Designing an antibody against a bacterial DUF4377 protein

The target is a bacterial protein containing a DUF4377 domain, and the sequence used may cover only part of it. Its binding site combines strand residues, both hydrophobic and polar, with neighboring loops, one of them rich in glutamate.

Target sequence: MKSSLLLGALLLAGCAQGPANQVMEVNDQLAHCVGVAPMKCMQVREESSEPWQLFYQQIEGFAFEPGYRYRLEVAVSEVKNPPADGSSLHYQLVRVIEKQPVR

The binder is an antibody Fv with the starting sequence: VH: EVQLVQSGAEVKKPGDSLKISCKGSGYTFTSYKIGWVRQKPGKGLEWMGIIDAGSGQTRYSPSSLGQVSISVDKSISTAYLQWSSLKASDTAMYYCARLKRSETGSAGEYYIDYWGQGTLVTVSS VL: QSVLTQPPSVSAAPGQKVTISCSGSNSNLEKRLFSWYQQLPETAPKLLIYENNKRASGIPDRFSGSKSGTSATLGITGLQTGDEADYYCGTQRIIFESWVFGTGTKVTVL

Predicted starting complex, target first:
């Protein structure tokens, strides 16, 4: 009974230790940007002291909602042979650390 | 032997266009990323952007976005940095740099292992 | 501002040891690998240290690197006049697929 819970926690901790997990903030509105063609980009920064930068990729598992500012943990993996206008990296939502409405 | 050989020094006027080159040899060009680094007179190293020589994917620093264009010609193993309209503030040394994937790093971790000799661009009014 | 801060200059007599710090506040840097570059006067930079503490080919063992948290350190022992140069740390910002250099340190041999 007690030992089963500890074993489960160890397994989950091991899976949660992705080598490239990153923390990022996402602003409350998309911004106009140009990839292959005109598109809308998330605005991202790594910490609150930094300016927002355009983020051209999607984060798998994250549903962006305008009007909220987020703090996310994302797992990063490498894409083999990416398309010319695509990222060499793939981003997966690990968890939403913070989601705050912007007024 | 890995070499990155850049085009020669340029003296230009504001408003001129310019395309400088970086030819890689001694390795499989399309297997690496090429970065561009600016060093203004008396200043430190400033990252400008990167291109994946295989896929053609680019990423620009905020200060370079919309100001320069990075491209490759895979058939001649050459990367380019290009301005449509130079400014006096573009006066700097420009280096190309090869990025090698780290052996012990996380996915997408690289380091610069070789540098070009630099191309001095002087823009005088 | 996610800047890697280095002291502007350090100096020592020949044979002495210098250390150069490279400090960042961004917590993502805890997981990043740092490199160090030497730029001799009027030359291109060259790789000294990669992956925090590995010496590039041909770099003597009096150059060493280490990392603690979000900070990296370059050590130079047995300082020689040929070591007078600018030294830069560098690391990657994976989220933006970009690089950042430290502010640079001029080493002067007295």
């Amino acid at each position: 009974m007690k030992s089963s819970l500890l074993l489960g926690a160890l397994l989950l901790a091991g899976c949660a230790q992705g080598p490239a997990n990153q923390v990022m903030e996402v602003n409350d509105q998309l911004a106009h940007c140009v990839g292959v063609a005109p598109m809308k980009c998330m605005q991202v920064r790594e910490e609150s002291s930094e300016p927002w930068q355009l983020f051209y990729q999607q984060i798998e598992g994250f549903a962006f909602e305008p009007g909220y500012r987020y703090r996310l943990e994302v797992a990063v993996s490498e894409v083999k042979n990416p398309p010319a206008d695509g990222s060499s990296l793939h981003y997966q939502l690990v968890r939403v650390i913070e989601k705050q409405p912007v007024r | 032997e890995v070499q990155l050989v850049q085009s020669g020094a340029e003296v230009k006027k504001p408003g001129d266009s310019l395309k400088i080159s970086c030819k890689g040899s001694g390795y499989t060009f399309t297997s690496y990323k090429i970065g561009w680094v600016r060093q203004k007179p008396g200043k430190g190293l400033e990252w400008m952007g990167i291109i994946d020589a295989g896929s053609g994917q680019t990423r620009y620093s905020p200060s370079s976005l919309g100001q320069v264009s990075i491209s490759v010609d895979k058939s001649i193993s050459t990367a380019y940095l290009q301005w449509s309209s130079l400014k006096a503030s573009d006066t700097a040394m420009y280096y190309c740099a090869r990025l090698k994937r780290s052996e012990t790093g996380s996915a997408g971790e690289y380091y610069i292992d070789y540098w070009g000799q630099g191309t001095l661009v002087t823009v005088s009014s | 501002q996610s800047v890697l801060t280095q002291p502007p200059s350090v100096s020592a007599a020949p044979g002495q040891k210098v250390t150069i710090s490279c400090s960042g506040s961004n917590s993502n840097l805890e997981k990043r690998l740092f490199s160090w570059y030497q730029q001799l006067p009027e030359t291109a930079p060259k790789l000294l240290i990669y992956e925090n503490n590995k010496r590039a080919s041909g770099i003597p063992d009096r150059f060493s690197g280490s990392k603690s948290g979000t900070s990296a350190t370059l050590g130079i022992t047995g300082l020689q006049t040929g070591d007078e140069a600018d030294y830069y740390c560098g690391t990657q910002r994976i989220i933006f697929e970009s690089w950042v250099f430290g502010t640079g340190t001029k080493v002067t041999v007295l």

The prefixes H: and L: mark the binder's heavy and light chains, and target residues have no prefix. Numbering runs sequentially along each chain. Every structure here is computed, as is every gain, loss or tie in binding; none is measured.

At the start, CDR-L3 lies against M24, V44 and V76, polar light-chain residues meet E46, E47 and E50, CDR-H2 reaches the loop around G86, and CDR-H3 lies beside E78. Each new design is made from, and compared with, the best design so far.

The variant with Y to N at position H:110 should bind about as well as the starting design. This CDR-H3 tyrosine hydrogen-bonds to E78, whereas the shorter asparagine makes no stable contact with the target. The bond appears dispensable, and the tyrosine stays.

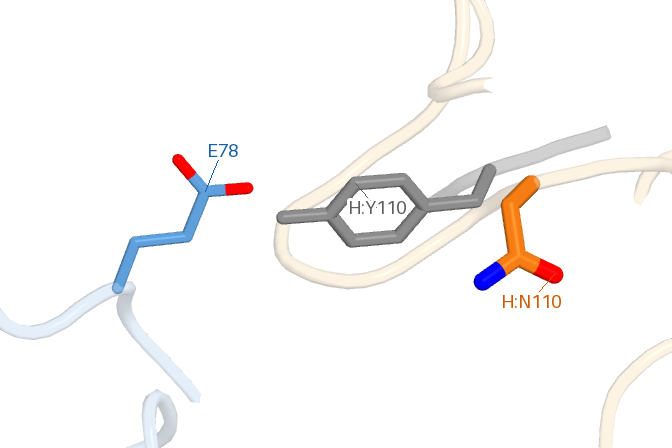
Y to N at position H:110 is shown beside E78, with the old side chain in gray, the new one in orange and the target in blue. Only one of the repeated predictions is pictured each time, with dashes for its possible hydrogen bonds; some don't hold up in repeat predictions, and the text doesn't count them.

I to M at position L:94, in CDR-L3, is likely neutral for binding. Isoleucine rests on V76, while the more flexible methionine lies against A20 and Q22. Elsewhere, H:K33 trades its hydrogen bond to S88 for a salt bridge with E78. The exchanges seem to balance, and the mutation is not kept.

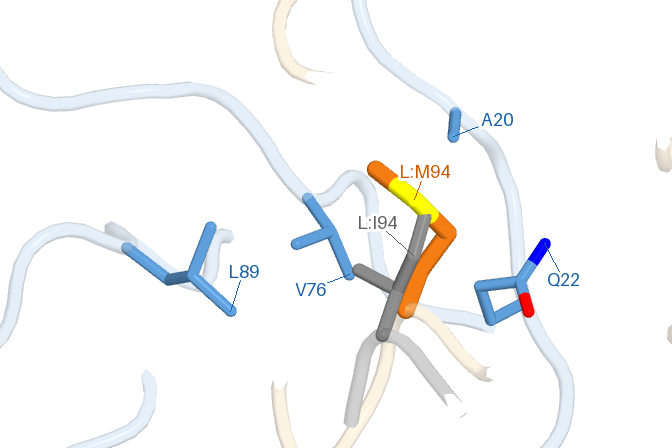
I to M at position L:94 is shown with A20, Q22, V76 and L89.

The substitution of Q to N at position H:57 enhances predicted affinity. In CDR-H2, glutamine packs against S87 and hydrogen-bonds to the backbone of G86 and S88. Asparagine instead lies against P82 and bonds to the backbone of P83 and G86. H:R59 also gains a bond to the G86 backbone, although H:K33 loses its bond to S88. The shorter amide probably fits this loop more closely. This becomes the best design so far, and H:N57 is carried forward.

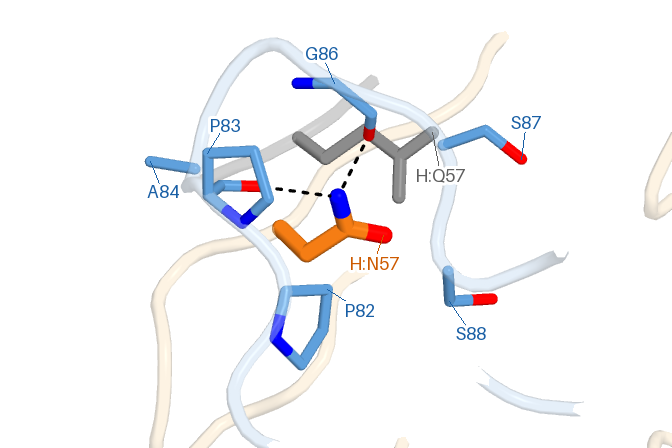
Q to N at position H:57 is shown with P82, P83, A84, G86, S87 and S88.

Consider N to K at position H:57 together with I to E at position L:95, a pair that worsens modelled binding. Lysine gives up P82 and P83, reaching V36 and D85 as the binder shifts on the target. In CDR-L3, L:I95 packs against Q22, M24 and E46 and makes a backbone hydrogen bond to Y91; glutamate loses these contacts and rests on F55. A negative charge may be unwelcome so near E46, but either mutation could be responsible. Both are discarded.

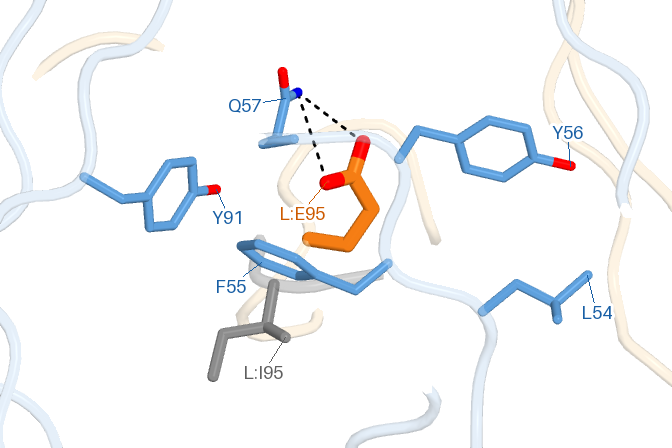
I to E at position L:95 is shown with L54, F55, Y56, Q57 and Y91, the old binder being overlaid on the new pose.

Combining N to E at position H:57 with A to L at position H:107 is expected to lower affinity sharply. Glutamate only grazes G86 and S87, and unlike asparagine its side chain cannot donate hydrogen bonds to backbone carbonyls. In CDR-H3, leucine packs against V76 and S77 but loses alanine's contact with Q17 and its backbone bond to G18. The cost cannot be divided between the mutations, and neither is kept.

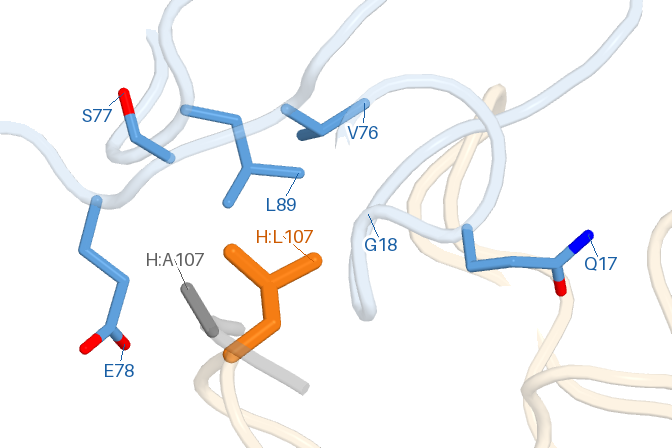
A to L at position H:107 is shown with Q17, G18, V76, S77, E78 and L89.

When introduced into this binder, F to I at position L:96 impairs predicted binding. The CDR-L3 phenylalanine spans V44, E46 and Q53, while isoleucine reaches only Q53. New contacts nearby do not make up the difference, which suggests that this surface needs the breadth of the aromatic ring. Phenylalanine stays.

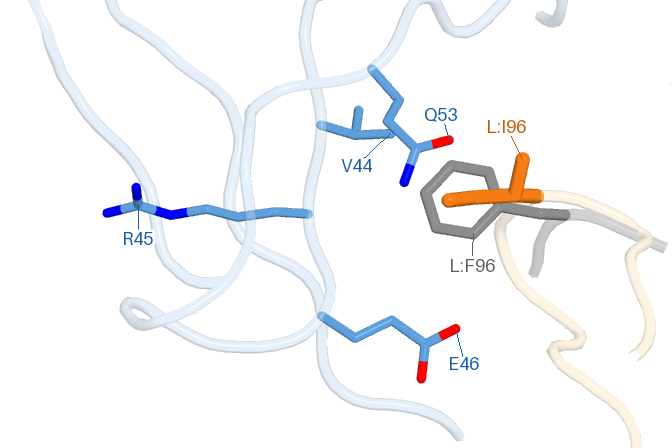
F to I at position L:96 is shown with V44, R45, E46 and Q53.

The variant with S to T at position H:106 should bind as well as the best design so far. Both CDR-H3 side chains rest on A20, so the added methyl group finds no new partner. Serine is retained.

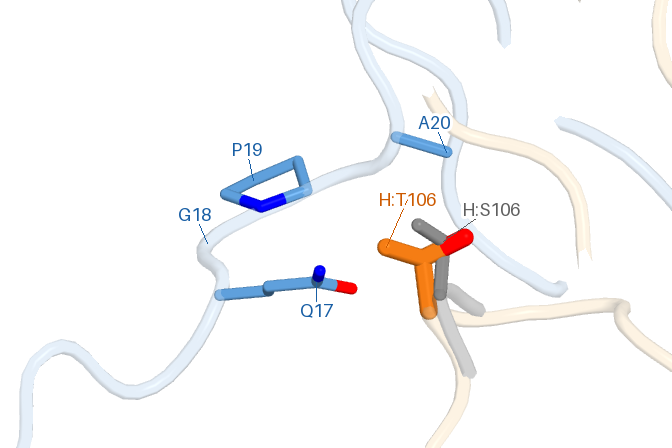
S to T at position H:106 is shown with Q17, G18, P19 and A20.

G to P at position H:108, also in CDR-H3, is likely neutral for binding. Glycine only brushes Q17, E78 and L89. Proline packs against E78, but neighboring H:A107 loses contact with S77. The loop evidently tolerates a rigid residue here without a net gain, and proline is not adopted.

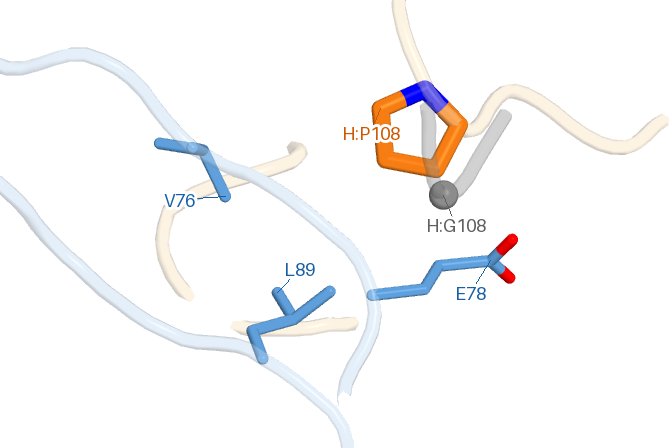
G to P at position H:108 is shown with V76, E78 and L89.

The substitution of K to M at position H:33, in CDR-H1, reduces computed affinity. In the best design so far, lysine makes only glancing contact with S88, and methionine has no lasting contact at all. The distant bond from L:N26 to E50 also disappears. These contacts do not readily explain the result, and lysine stays.

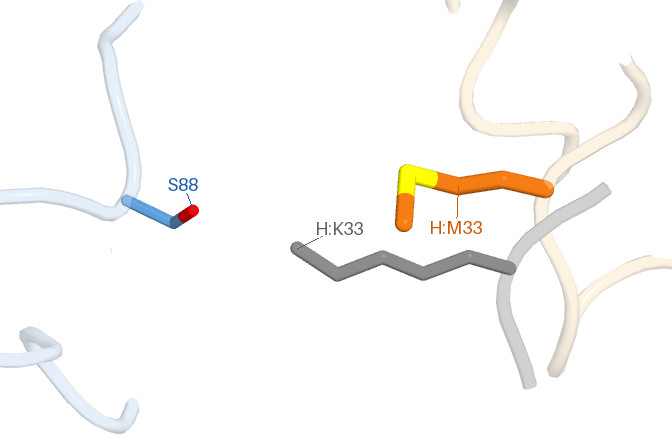
K to M at position H:33 is shown with S88.

Consider S to T at position H:55 with F to L at position L:96, which together worsen predicted binding. In CDR-H2, threonine loses serine's faint contact with P82 and A84, and nearby H:N57 loses its bond to P83. Leucine, like isoleucine before it, keeps Q53 but leaves V44 and E46. This fits a need for the ring, although threonine may share the blame. The pair is dropped.

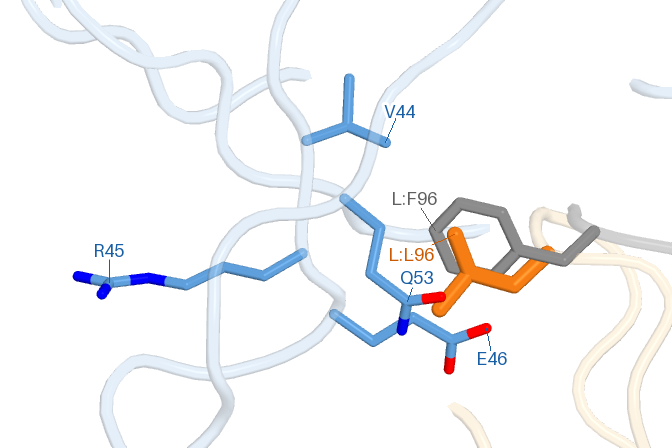
F to L at position L:96 is shown with V44, R45, E46 and Q53.

R to W at position L:93 with I to R at position L:95 is expected to lower affinity greatly. In CDR-L3, tryptophan replaces salt bridges to E46 and E50 with a hydrogen bond to E46 and packing against E46 and Q53. The new arginine forms a salt bridge with E46 and packs against M24, F55 and Y91, but the backbone bond to Y91 is gone. The binder shifts, and H:N57 loses its bonds to P83 and G86. The added bulk may create local contacts at the expense of the overall fit. Neither mutation is kept.

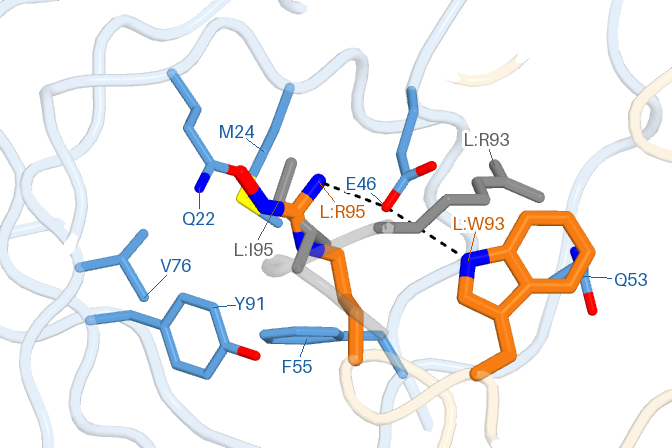
I to R at position L:95 and R to W at position L:93 are shown with Q22, M24, E46, Q53, F55, V76 and Y91.

When introduced together, A to G at position H:107 and I to G at position L:95 severely impair modelled binding. H:G107 loses alanine's hold on Q17, G18 and S77 and merely skims E78 and L89. L:G95 keeps the backbone bond to Y91 but has no side chain to cover Q22, M24 and E46. Again the binder shifts and H:N57 loses its bonds to P83 and G86. Lost packing and added flexibility may both contribute, and the design is set aside.

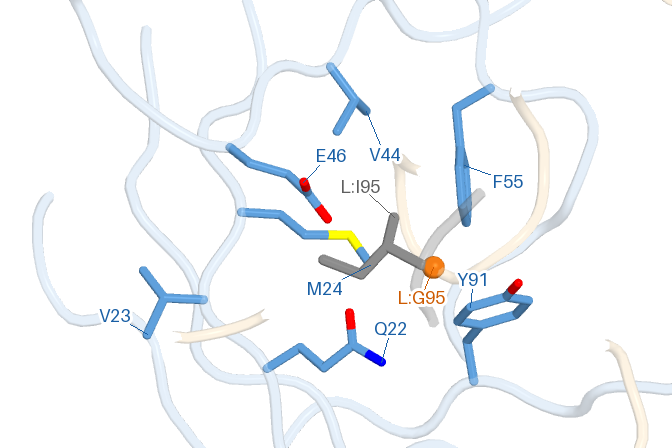
I to G at position L:95 is shown with Q22, V23, M24, V44, E46, F55 and Y91.

The variant with G to N at position H:105 and F to S at position L:96 should bind less tightly than the best design so far. In CDR-H3, asparagine loses glycine's backbone hydrogen bond to Q17. The small serine leaves V44 and E46 and scarcely reaches Q53. Either loss could matter, and neither mutation is carried forward.

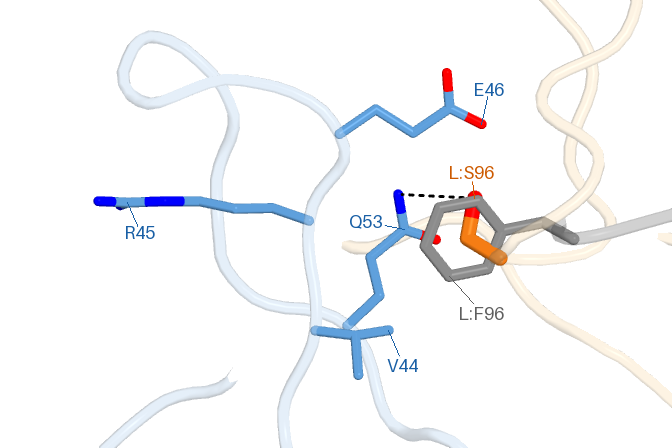
F to S at position L:96 is shown with V44, R45, E46 and Q53.

K to V at position H:33 is likely detrimental to binding. Like methionine, valine makes no stable target contact, and L:N26 again loses its bond to E50. H:R59 and H:Y110 lose hydrogen bonds as well. Because both nonpolar replacements fare worse, lysine's charge or an indirect structural role may matter more than its faint contact with S88 suggests. It is retained.

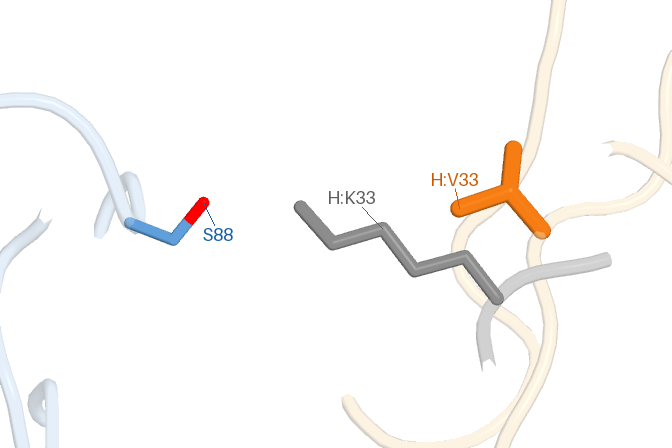
K to V at position H:33 is shown with S88.

The double substitution of G to D at position H:105 and S to L at position H:106 reduces predicted affinity. Aspartate, like asparagine, loses the backbone bond to Q17, and leucine rests on P19 where serine rests on A20. Glycine may allow a backbone shape that the larger residues disfavor, though no design tests this alone. Both mutations are discarded.

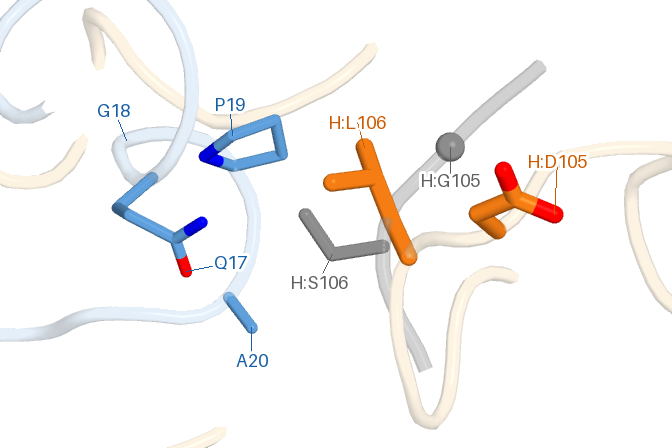
S to L at position H:106 and G to D at position H:105 are shown with Q17, G18, P19 and A20.

Consider G to L at position H:108 with R to S at position L:93, a pair that improves predicted binding. Leucine packs against V76, S77, E78 and L89, a strand surface that glycine leaves largely uncovered and where proline engages only E78. Serine gives up the salt bridges to E46 and E50 but hydrogen-bonds to E46. H:R59 also trades its bond to G86 for bonds to Q57 and Y91. The added hydrophobic packing is a plausible cause, but neither mutation is tested alone. Both are kept.

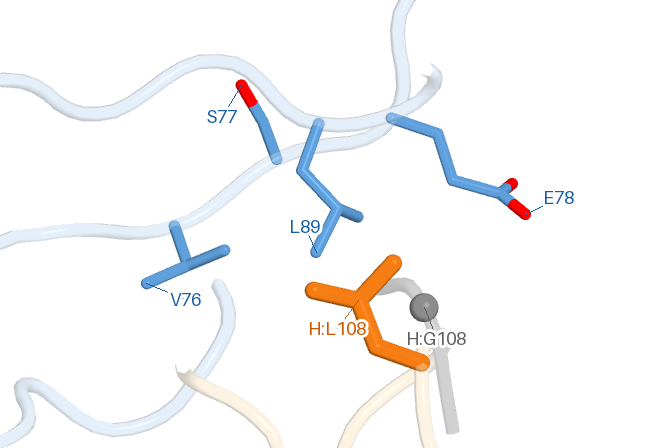
G to L at position H:108 is shown with V76, S77, E78 and L89.

This design, carrying H:N57, H:L108 and L:S93, is the best overall and is predicted to bind far better than the starting antibody, with a confidently modelled interface.

Final sequence: VH: EVQLVQSGAEVKKPGDSLKISCKGSGYTFTSYKIGWVRQKPGKGLEWMGIIDAGSGNTRYSPSSLGQVSISVDKSISTAYLQWSSLKASDTAMYYCARLKRSETGSALEYYIDYWGQGTLVTVSS VL: QSVLTQPPSVSAAPGQKVTISCSGSNSNLEKRLFSWYQQLPETAPKLLIYENNKRASGIPDRFSGSKSGTSATLGITGLQTGDEADYYCGTQSIIFESWVFGTGTKVTVL

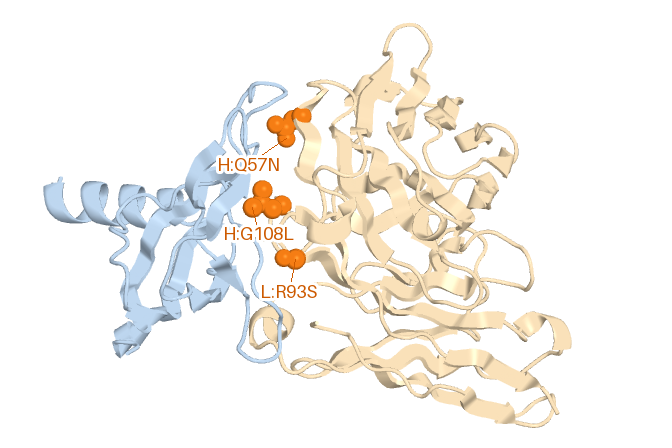
The final complex is shown with the target in pale blue, the binder in pale orange and the side chains that differ from the start as orange spheres.

Against this target, the predictions favor a hydrophobic CDR-L3 with polar contacts around it. L:96 wants an aromatic ring across V44, E46 and Q53. L:95 appears to want isoleucine against Q22 and M24, since every design replacing it shifts the binder and fares worse, though each carries a second mutation. At H:57, a short amide suits the backbone of P83 and G86. Leucine at H:108 over V76 and L89 is favored in combination with serine at L:93, so salt bridges from L:93 are not essential, while polar residues such as L:N26 and L:R32 continue to meet the target's glutamates.

The tested changes at H:106 alone, H:110 and L:94 make little predicted difference. The predictions argue against smaller, nonaromatic residues at L:96 and nonpolar replacements for H:K33. On the weaker evidence of paired mutations, they also discourage charged residues at H:57 or L:95, and replacing H:G105 or H:A107.